Scientist: How does a small helical protein grip a surface that mixes oily and aromatic side chains with flexible, positively charged arginines, when burying a polar group means stripping away its water? The target is a HigA family addiction module antidote protein from Pseudidiomarina.

Its sequence is: MTKQFKPTIKRRIRHPGEIFKQQFIVRYNLKIQDAANKLHINRVQLSRFLNGHDAVTVTLARKLEVATNVSAEYWLNRQARFNLHEAQRQQHEVQAESLFG

The starting minibinder is: SLRERRRLVRELDRAGKALAAAPPGSAEQRGALERIMELLRRLKAISEELGLEEAAYQLAEAQAAARKFKRTGKKKDVDQVAFLVFNYVDASNQ

Structure prediction before any mutation:
């Protein structure tokens, strides 16, 4: 008899926008408009990112690296992990076959 | 244990703040980094024992960043360490 499943505690993966909001906007009490200005994006674009509605693009990741010193690779990696976790949480099935039978 | 984990998270937060406040190249910076590396090792072990996969992943990211900063000494690299520590601490307090 196989060992019982051990559930993973705290499997939540935050959207990169939530991370940026918590670690920069909230932590340093930044005004949204000032952050948007420094990122060279408009306030609506920043707001959508902060609320998890827009994915991190390469361009945005590079801007975040300049503004925060947190690597562009970190931001893109978090987006990818968030996306995969959301697909698993929603039990999204994919159709594909092995290349090797 | 969960009580031990919570205590170590508080210690990590304090060490992260010390790292962020330390002058570049100072004894304070080196000391804070050494404390962080020890705390990351202990927290990663506990996280693995508890099956906390995302926590263990975040702690491994912070360990790698700390090792990179030890090699390079660059401000950019220590900023990444501080960020990863604070991000982990905030996620752990939720």
């Amino acid at each position: 008899m196989t060992k019982q499943f051990k559930p993973t505690i705290k499997r939540r993966i935050r959207h990169p926008g939530e991370i940026f909001k918590q670690q920069f906007i909230v932590r340093y009490n930044l005004k949204i408009q000032d952050a948007a200005n420094k990122l060279h994006i408009n306030r609506v674009q920043l707001s959508r990112f902060l609320n998890g509605h827009d994915a991190v693009t390469v361009t945005l990741a590079r801007k975040l690296e300049v503004a925060t010193n947190v690597s562009a690779e970190y931001w893109l990696n978090r987006q990818a992990r968030f996306n995969l976790h959301e697909a698993q949480r929603q039990q999204h099935e994919v159709q594909a076959e092995s290349l090797f039978g | 244990s969960l009580r031990e984990r919570r205590r170590l998270v508080r210690e990590l937060d304090r060490a992260g703040k010390a790292l962020a406040a330390a002058p570049p190249g100072s004894a304070e910076q080196r000391g804070a980094l050494e404390r962080i590396m020890e705390l990351l090792r202990r927290l990663k072990a506990i996280s693995e024992e508890l099956g906390l996969e995302e926590a263990a992943y975040q702690l491994a990211e912070a360990q790698a960043a700390a090792r990179k900063f030890k090699r390079t000494g660059k401000k950019k690299d220590v900023d990444q360490v501080a960020f990863l520590v604070f991000n982990y601490v905030d996620a752990s307090n939720q």

Colleague: Every structure here is a computed model, and every gain, loss or lack of change is an estimate rather than a measurement. Each variant alters the binder and is compared with the best design so far.

Scientist: In binder helix 4, Gln80 hydrogen-bonds to the backbone of target Ser71. What does Q80G do?

Colleague: It is predicted to diminish binding. Glycine makes no lasting contact, although binder Lys76 now meets target Asn69. The missing hydrogen bond probably matters, and glycine may also loosen the helix.

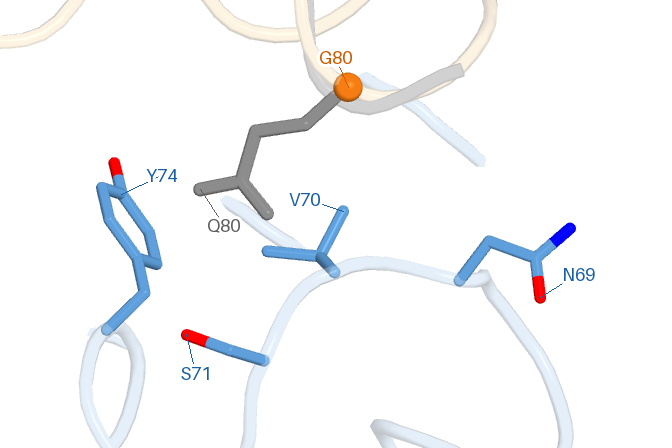
Q80G near target Asn69, Val70, Ser71 and Tyr74, with the old side chain gray, the new one orange and target residues blue. The close-ups each come from a single predicted structure, whose polar contacts are dashed; only those that persist from model to model count as bonds in the text.

Scientist: Binder Glu53, in helix 3, rests against target Thr8. What about E53D?

Colleague: Predicted affinity is about the same. The shorter aspartate lets go of Thr8, while binder Glu61 and Lys76 pick up target Tyr74 and Asn69, respectively. The threonine contact seems dispensable. Neutral substitutions like this are not carried forward.

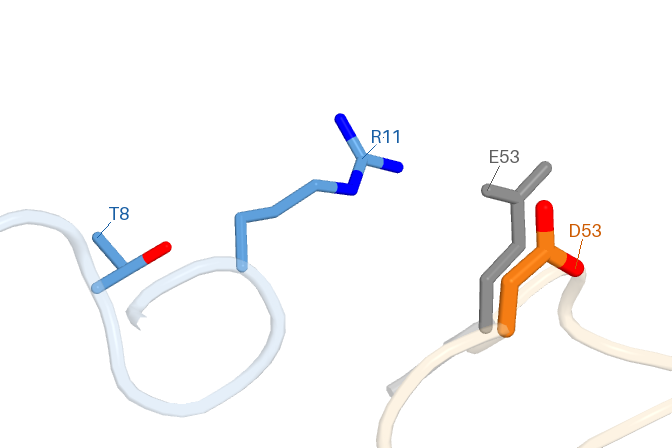
E53D with target Thr8 and Arg11.

Scientist: Binder Asp90, in helix 4, hydrogen-bonds to target Gln23 and forms a salt bridge with Arg27. How does D90N fare?

Colleague: Predicted affinity is lower. Asparagine trades those interactions for a hydrogen bond to target Gln22, and binder Asp79 stops packing against target Asn69. Since the side chain hardly changes size, the lost charge is the likely cause.

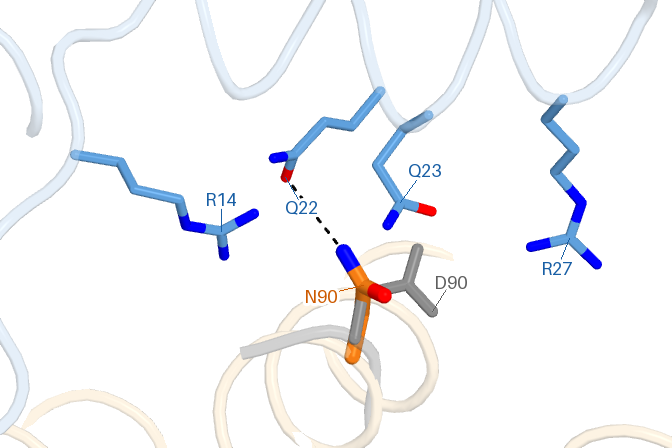
D90N among target Arg14, Gln22, Gln23 and Arg27.

Scientist: Leu52, in a binder loop, touches target Ile9. What happens with L52F?

Colleague: It is predicted to be harmless, with no real gain. Phenylalanine touches the same isoleucine, so the larger ring apparently adds little.

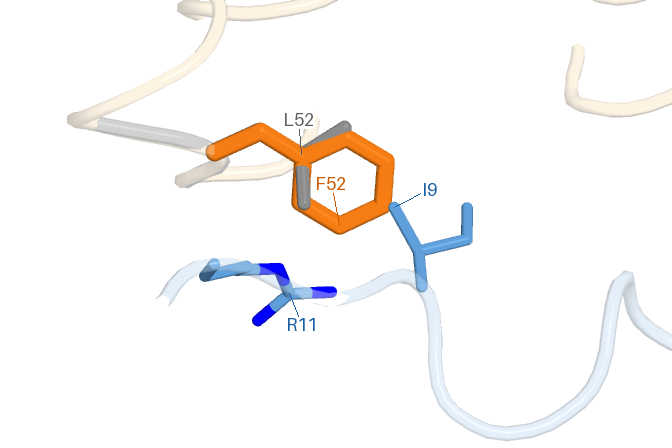
L52F near target Ile9 and Arg11, with the old binder superimposed on the new pose.

Scientist: Binder Asp79, in helix 4, lies against target Asn69 and hydrogen-bonds to it. And D79Q?

Colleague: Predicted binding is essentially unchanged. Glutamine preserves both interactions, which suggests that this neutral partner needs no negative charge opposite it.

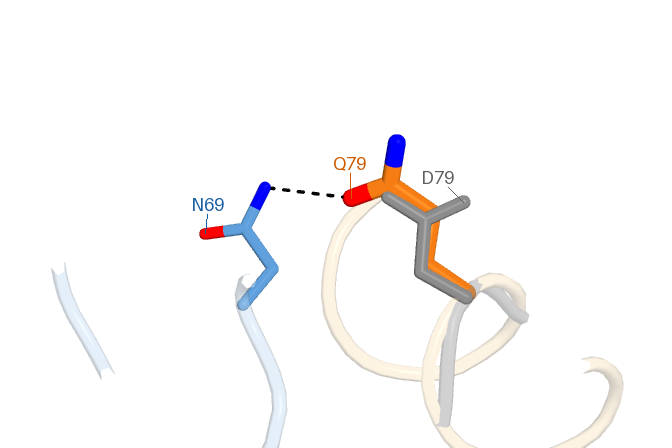
D79Q beside target Asn69.

Scientist: Binder Phe83, in helix 4, nestles among target Ile19, Gln23, Phe24, Val70, Tyr74 and Trp75. What does F83W do?

Colleague: It is predicted to diminish binding sharply. Tryptophan retains only Gln23, Phe24 and Val70. Binder Asn87 also loses its hydrogen bond to target Arg14 and its packing with Gln23, and binder Asp79 its packing with Asn69. The bigger ring probably fits this largely hydrophobic pocket poorly and displaces its neighbors.

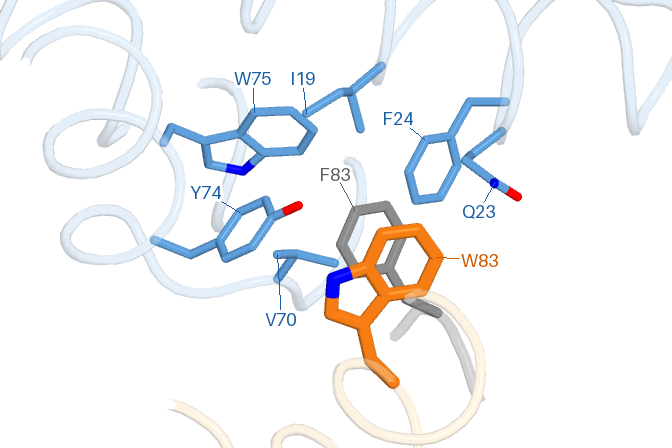
F83W among target Ile19, Gln23, Phe24, Val70, Tyr74 and Trp75.

Scientist: Binder Asn87, a helical turn along, hydrogen-bonds to target Arg14 and Tyr74 and touches Gln23. What about N87L?

Colleague: Predicted affinity is far lower. The binder cannot be placed reliably, so its new contacts are unknown. Leucine is similar in size but its side chain cannot hydrogen-bond, which may leave the target's polar groups without a partner.

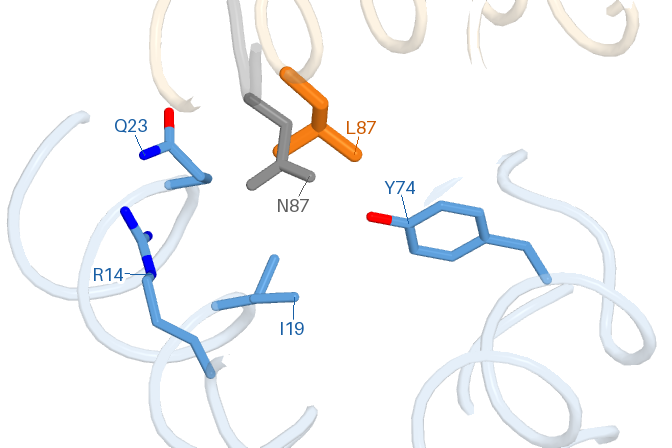
N87L with target Arg14, Ile19, Gln23 and Tyr74.

Scientist: Val9, in binder helix 1, has no persistent contact with the target. How does V9E fare?

Colleague: It is predicted to boost binding, and this becomes the best design so far. Glu9 forms a salt bridge with target Arg11, against which binder Glu54 and Ala55 now also pack. The acid plausibly holds that arginine in place, outweighing the like charge of binder Arg5, now close by.

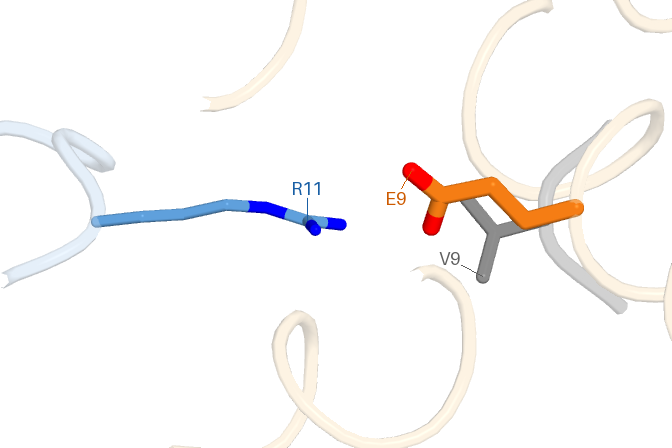
V9E with target Arg11.

Scientist: Binder Phe86, in helix 4, leans on target Arg27. What happens with F86E?

Colleague: It is predicted to be harmful. Glutamate still touches Arg27 and even adds a salt bridge, while binder Asp79 loses its packing with target Asn69. An extra ion pair may be worth less here than an aromatic face against the arginine.

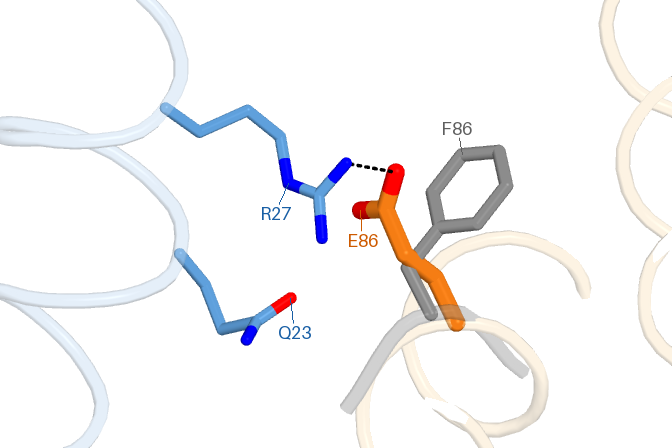
F86E near target Gln23 and Arg27.

Scientist: Binder Gln80 now touches target Val70 and hydrogen-bonds to both the backbone and side chain of Ser71. What about Q80F?

Colleague: Predicted affinity is lower. The ring meets target Val70 and Tyr74, and binder Tyr57 gains a hydrogen bond to target Asn77. However, the Ser71 bonds vanish, binder Asp79 releases target Asn69, and binder Ala55 leaves target Arg11. As with glycine, losing the link to Ser71 is a likely cost.

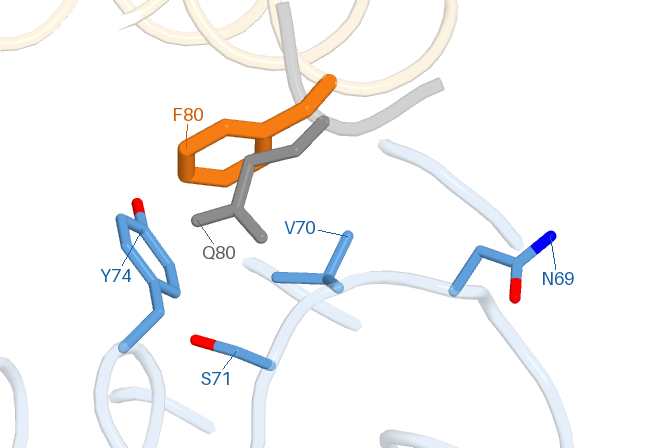
Q80F with target Asn69, Val70, Ser71 and Tyr74.

Scientist: Lys76, in binder helix 4, sits against target Asn69. What does K76Y do?

Colleague: Predicted affinity hardly moves. Tyrosine keeps that contact and also packs against target Glu65 and hydrogen-bonds to it. The contacts do not explain why this brings no gain.

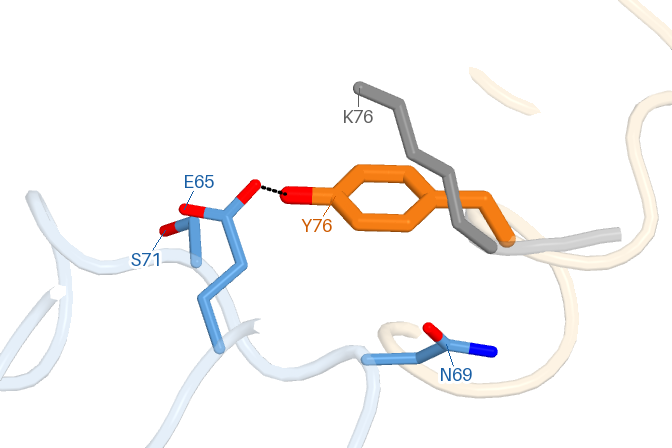
K76Y near target Glu65, Asn69 and Ser71.

Scientist: Binder Ser92, in helix 4, currently hydrogen-bonds to target Arg11. And S92N?

Colleague: That substitution is predicted to diminish binding. Asparagine finds no stable partner on the target. The small hydroxyl probably reaches Arg11 with a geometry that the longer amide cannot match.

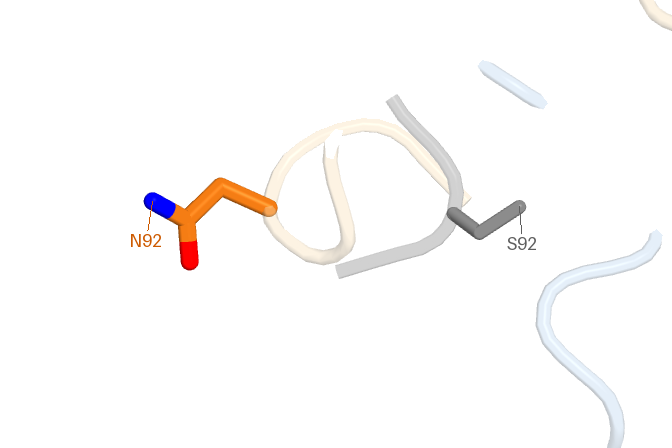
S92N, with the old binder superimposed on the new pose and no target residue near enough to draw.

Scientist: Binder Asp79 still has its hydrogen bond and packing with target Asn69. How does D79S fare?

Colleague: It is predicted to be harmless. Serine touches Asn69 without the hydrogen bond, and binder Leu52 shifts from target Ile9 to Thr8. Together with the glutamine variant, this suggests that neither the charge nor the bond is essential.

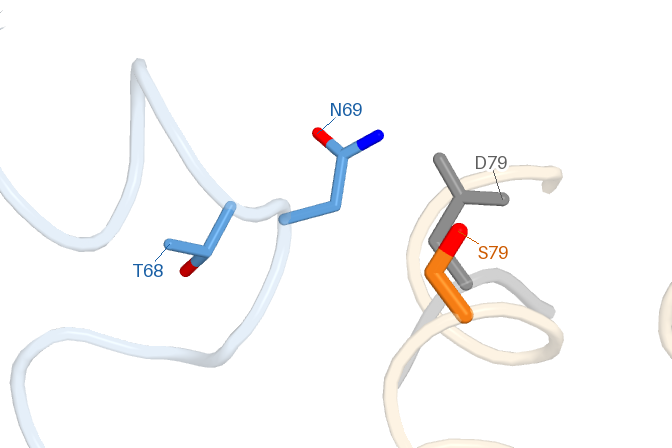
D79S beside target Thr68 and Asn69.

Scientist: Returning to binder Phe86 and its contact with target Arg27, what about F86L?

Colleague: Predicted affinity is lower. Leucine still reaches Arg27, but binder Ala55 loses target Arg11. Since both an acid and an aliphatic group fall short, the ring itself may matter, perhaps through a cation–π interaction, the attraction between a positive charge and an aromatic face.

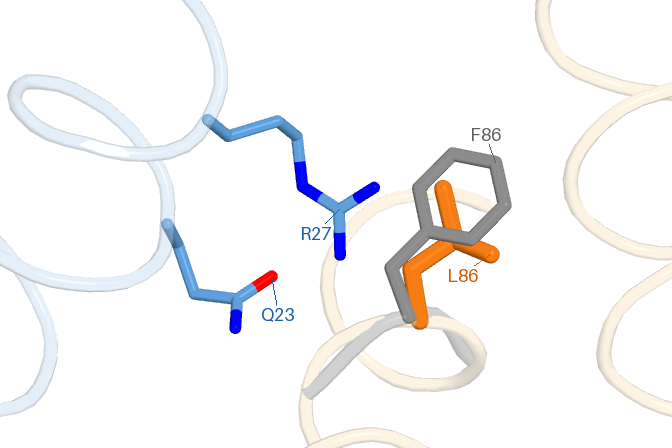
F86L near target Gln23 and Arg27.

Scientist: Binder Tyr88, in helix 4, lies against target Arg11 and hydrogen-bonds to it through its own backbone. What happens with Y88Q?

Colleague: It is predicted to be very harmful. Glutamine only grazes Arg11, which also loses its packing with binder Glu54 and Ala91 and its hydrogen bond with binder Gln58. Gln58 now touches target Arg78. The ring seems to position Arg11 for the surrounding binder residues.

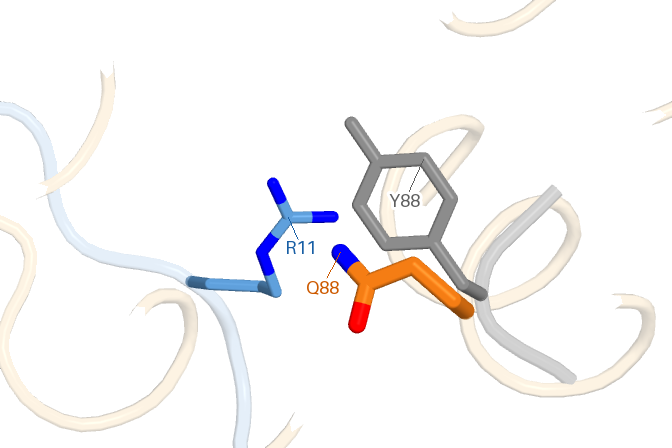
Y88Q with target Arg11.

Scientist: Binder Asn87 has its hydrogen bonds to target Arg14 and Tyr74 and its contact with Gln23. What does N87D do?

Colleague: Predicted affinity is higher, so it joins V9E in the best design so far. Aspartate forms a salt bridge with Arg14 and both touches and hydrogen-bonds to Gln23, though the Tyr74 bond goes. It probably helps by adding a complementary charge in nearly the same shape, consistent with leucine's poor showing in this polar spot.

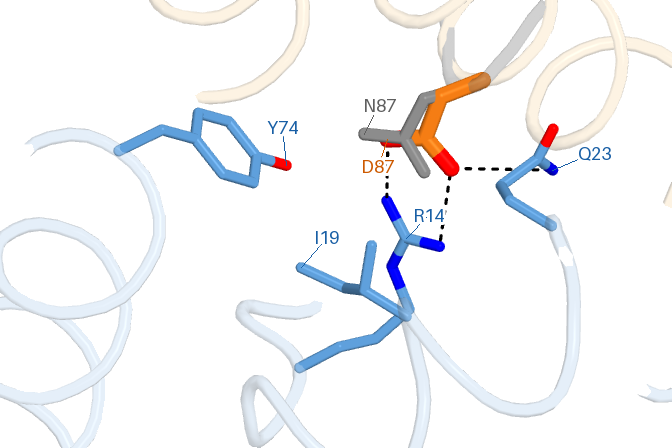
N87D with target Arg14, Ile19, Gln23 and Tyr74.

Scientist: The binder's loop residue Leu52 now just brushes target Ile9 and Lys10. And L52D?

Colleague: Predicted binding stays about level. Aspartate lies against Lys10 and hydrogen-bonds to the backbone of target Arg11, while binder Gln80 loses target Val70. With leucine, phenylalanine and aspartate all comparable, this position appears permissive.

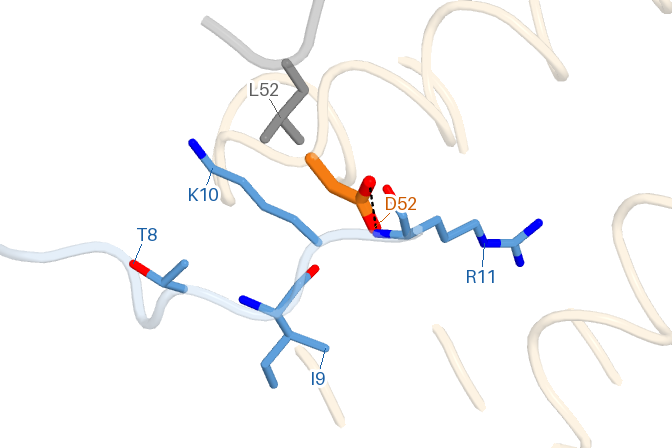
L52D alongside target Thr8, Ile9, Lys10 and Arg11.

Scientist: Binder Glu61, in helix 3, touches target Tyr74 and forms a salt bridge with Arg78. How does E61W fare?

Colleague: It is predicted to be helpful and is carried forward. Tryptophan spreads over target Glu73, Tyr74 and Asn77, although the salt bridge is gone and binder Gln80 loses target Val70. Broad packing against this helix probably outweighs the ion pair, especially as binder Glu54 still pairs with Arg78.

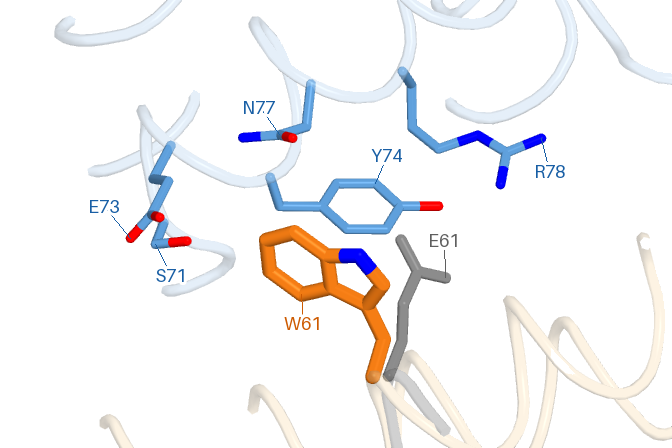
E61W near target Glu73, Tyr74, Asn77 and Arg78.

Scientist: Binder Glu53 now makes only glancing contact with target Arg81. What about E53S?

Colleague: Predicted affinity is much the same, so it is not kept. Serine likewise skims Arg81. As the aspartate variant suggests, this side chain seems to contribute little.

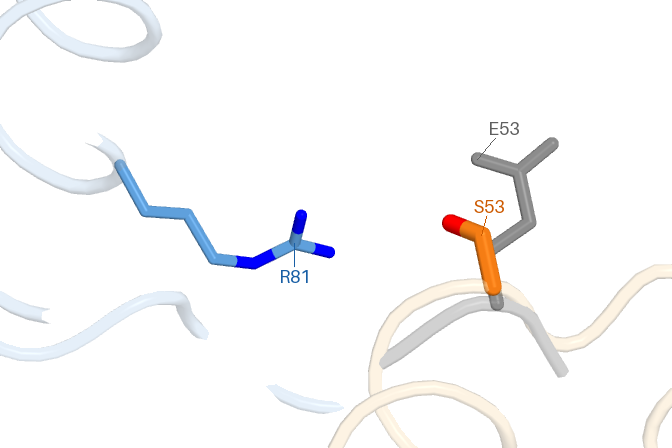
E53S with target Arg81.

Scientist: Which design is best overall?

Colleague: The one carrying V9E/E61W/N87D. Its predicted affinity is far higher than that of the starting design, and its interface is modelled with confidence.

Its sequence is: SLRERRRLERELDRAGKALAAAPPGSAEQRGALERIMELLRRLKAISEELGLEEAAYQLAWAQAAARKFKRTGKKKDVDQVAFLVFDYVDASNQ

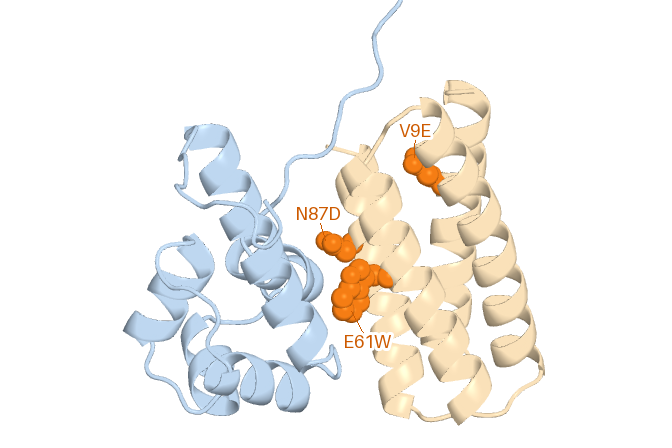
The whole final complex, with the target pale blue, the binder pale orange and the V9E/E61W/N87D side chains as orange spheres.

Scientist: So what does this target want from a binder?

Colleague: The predictions favor a snug hydrophobic center with well-matched partners for the surrounding arginines. Binder helix 4 carries much of it: Phe83 fills the pocket, Gln80 hydrogen-bonds to target Ser71, the acids Asp87 and Asp90 pair with target Arg14 and Arg27, and Phe86 offers Arg27 a ring. Target Arg11 is best served by an acid at binder position 9, tyrosine at 88 and a small hydroxyl at 92. On binder helix 3, Trp61 supplies a broad aromatic surface, while Glu54, which no variant tests, pairs with target Arg78 and Arg81.

Binder positions 52, 53, 76 and 79 tolerate the substitutions tried, without predicted gain. The predictions argue most strongly against a bulkier ring at 83, a nonpolar side chain at 87 and glutamine in place of the ring at 88. They also favor avoiding a neutral amide at 90, a longer one at 92, nonaromatic residues at 86, and substitutions at 80 that give up its hydrogen bonding.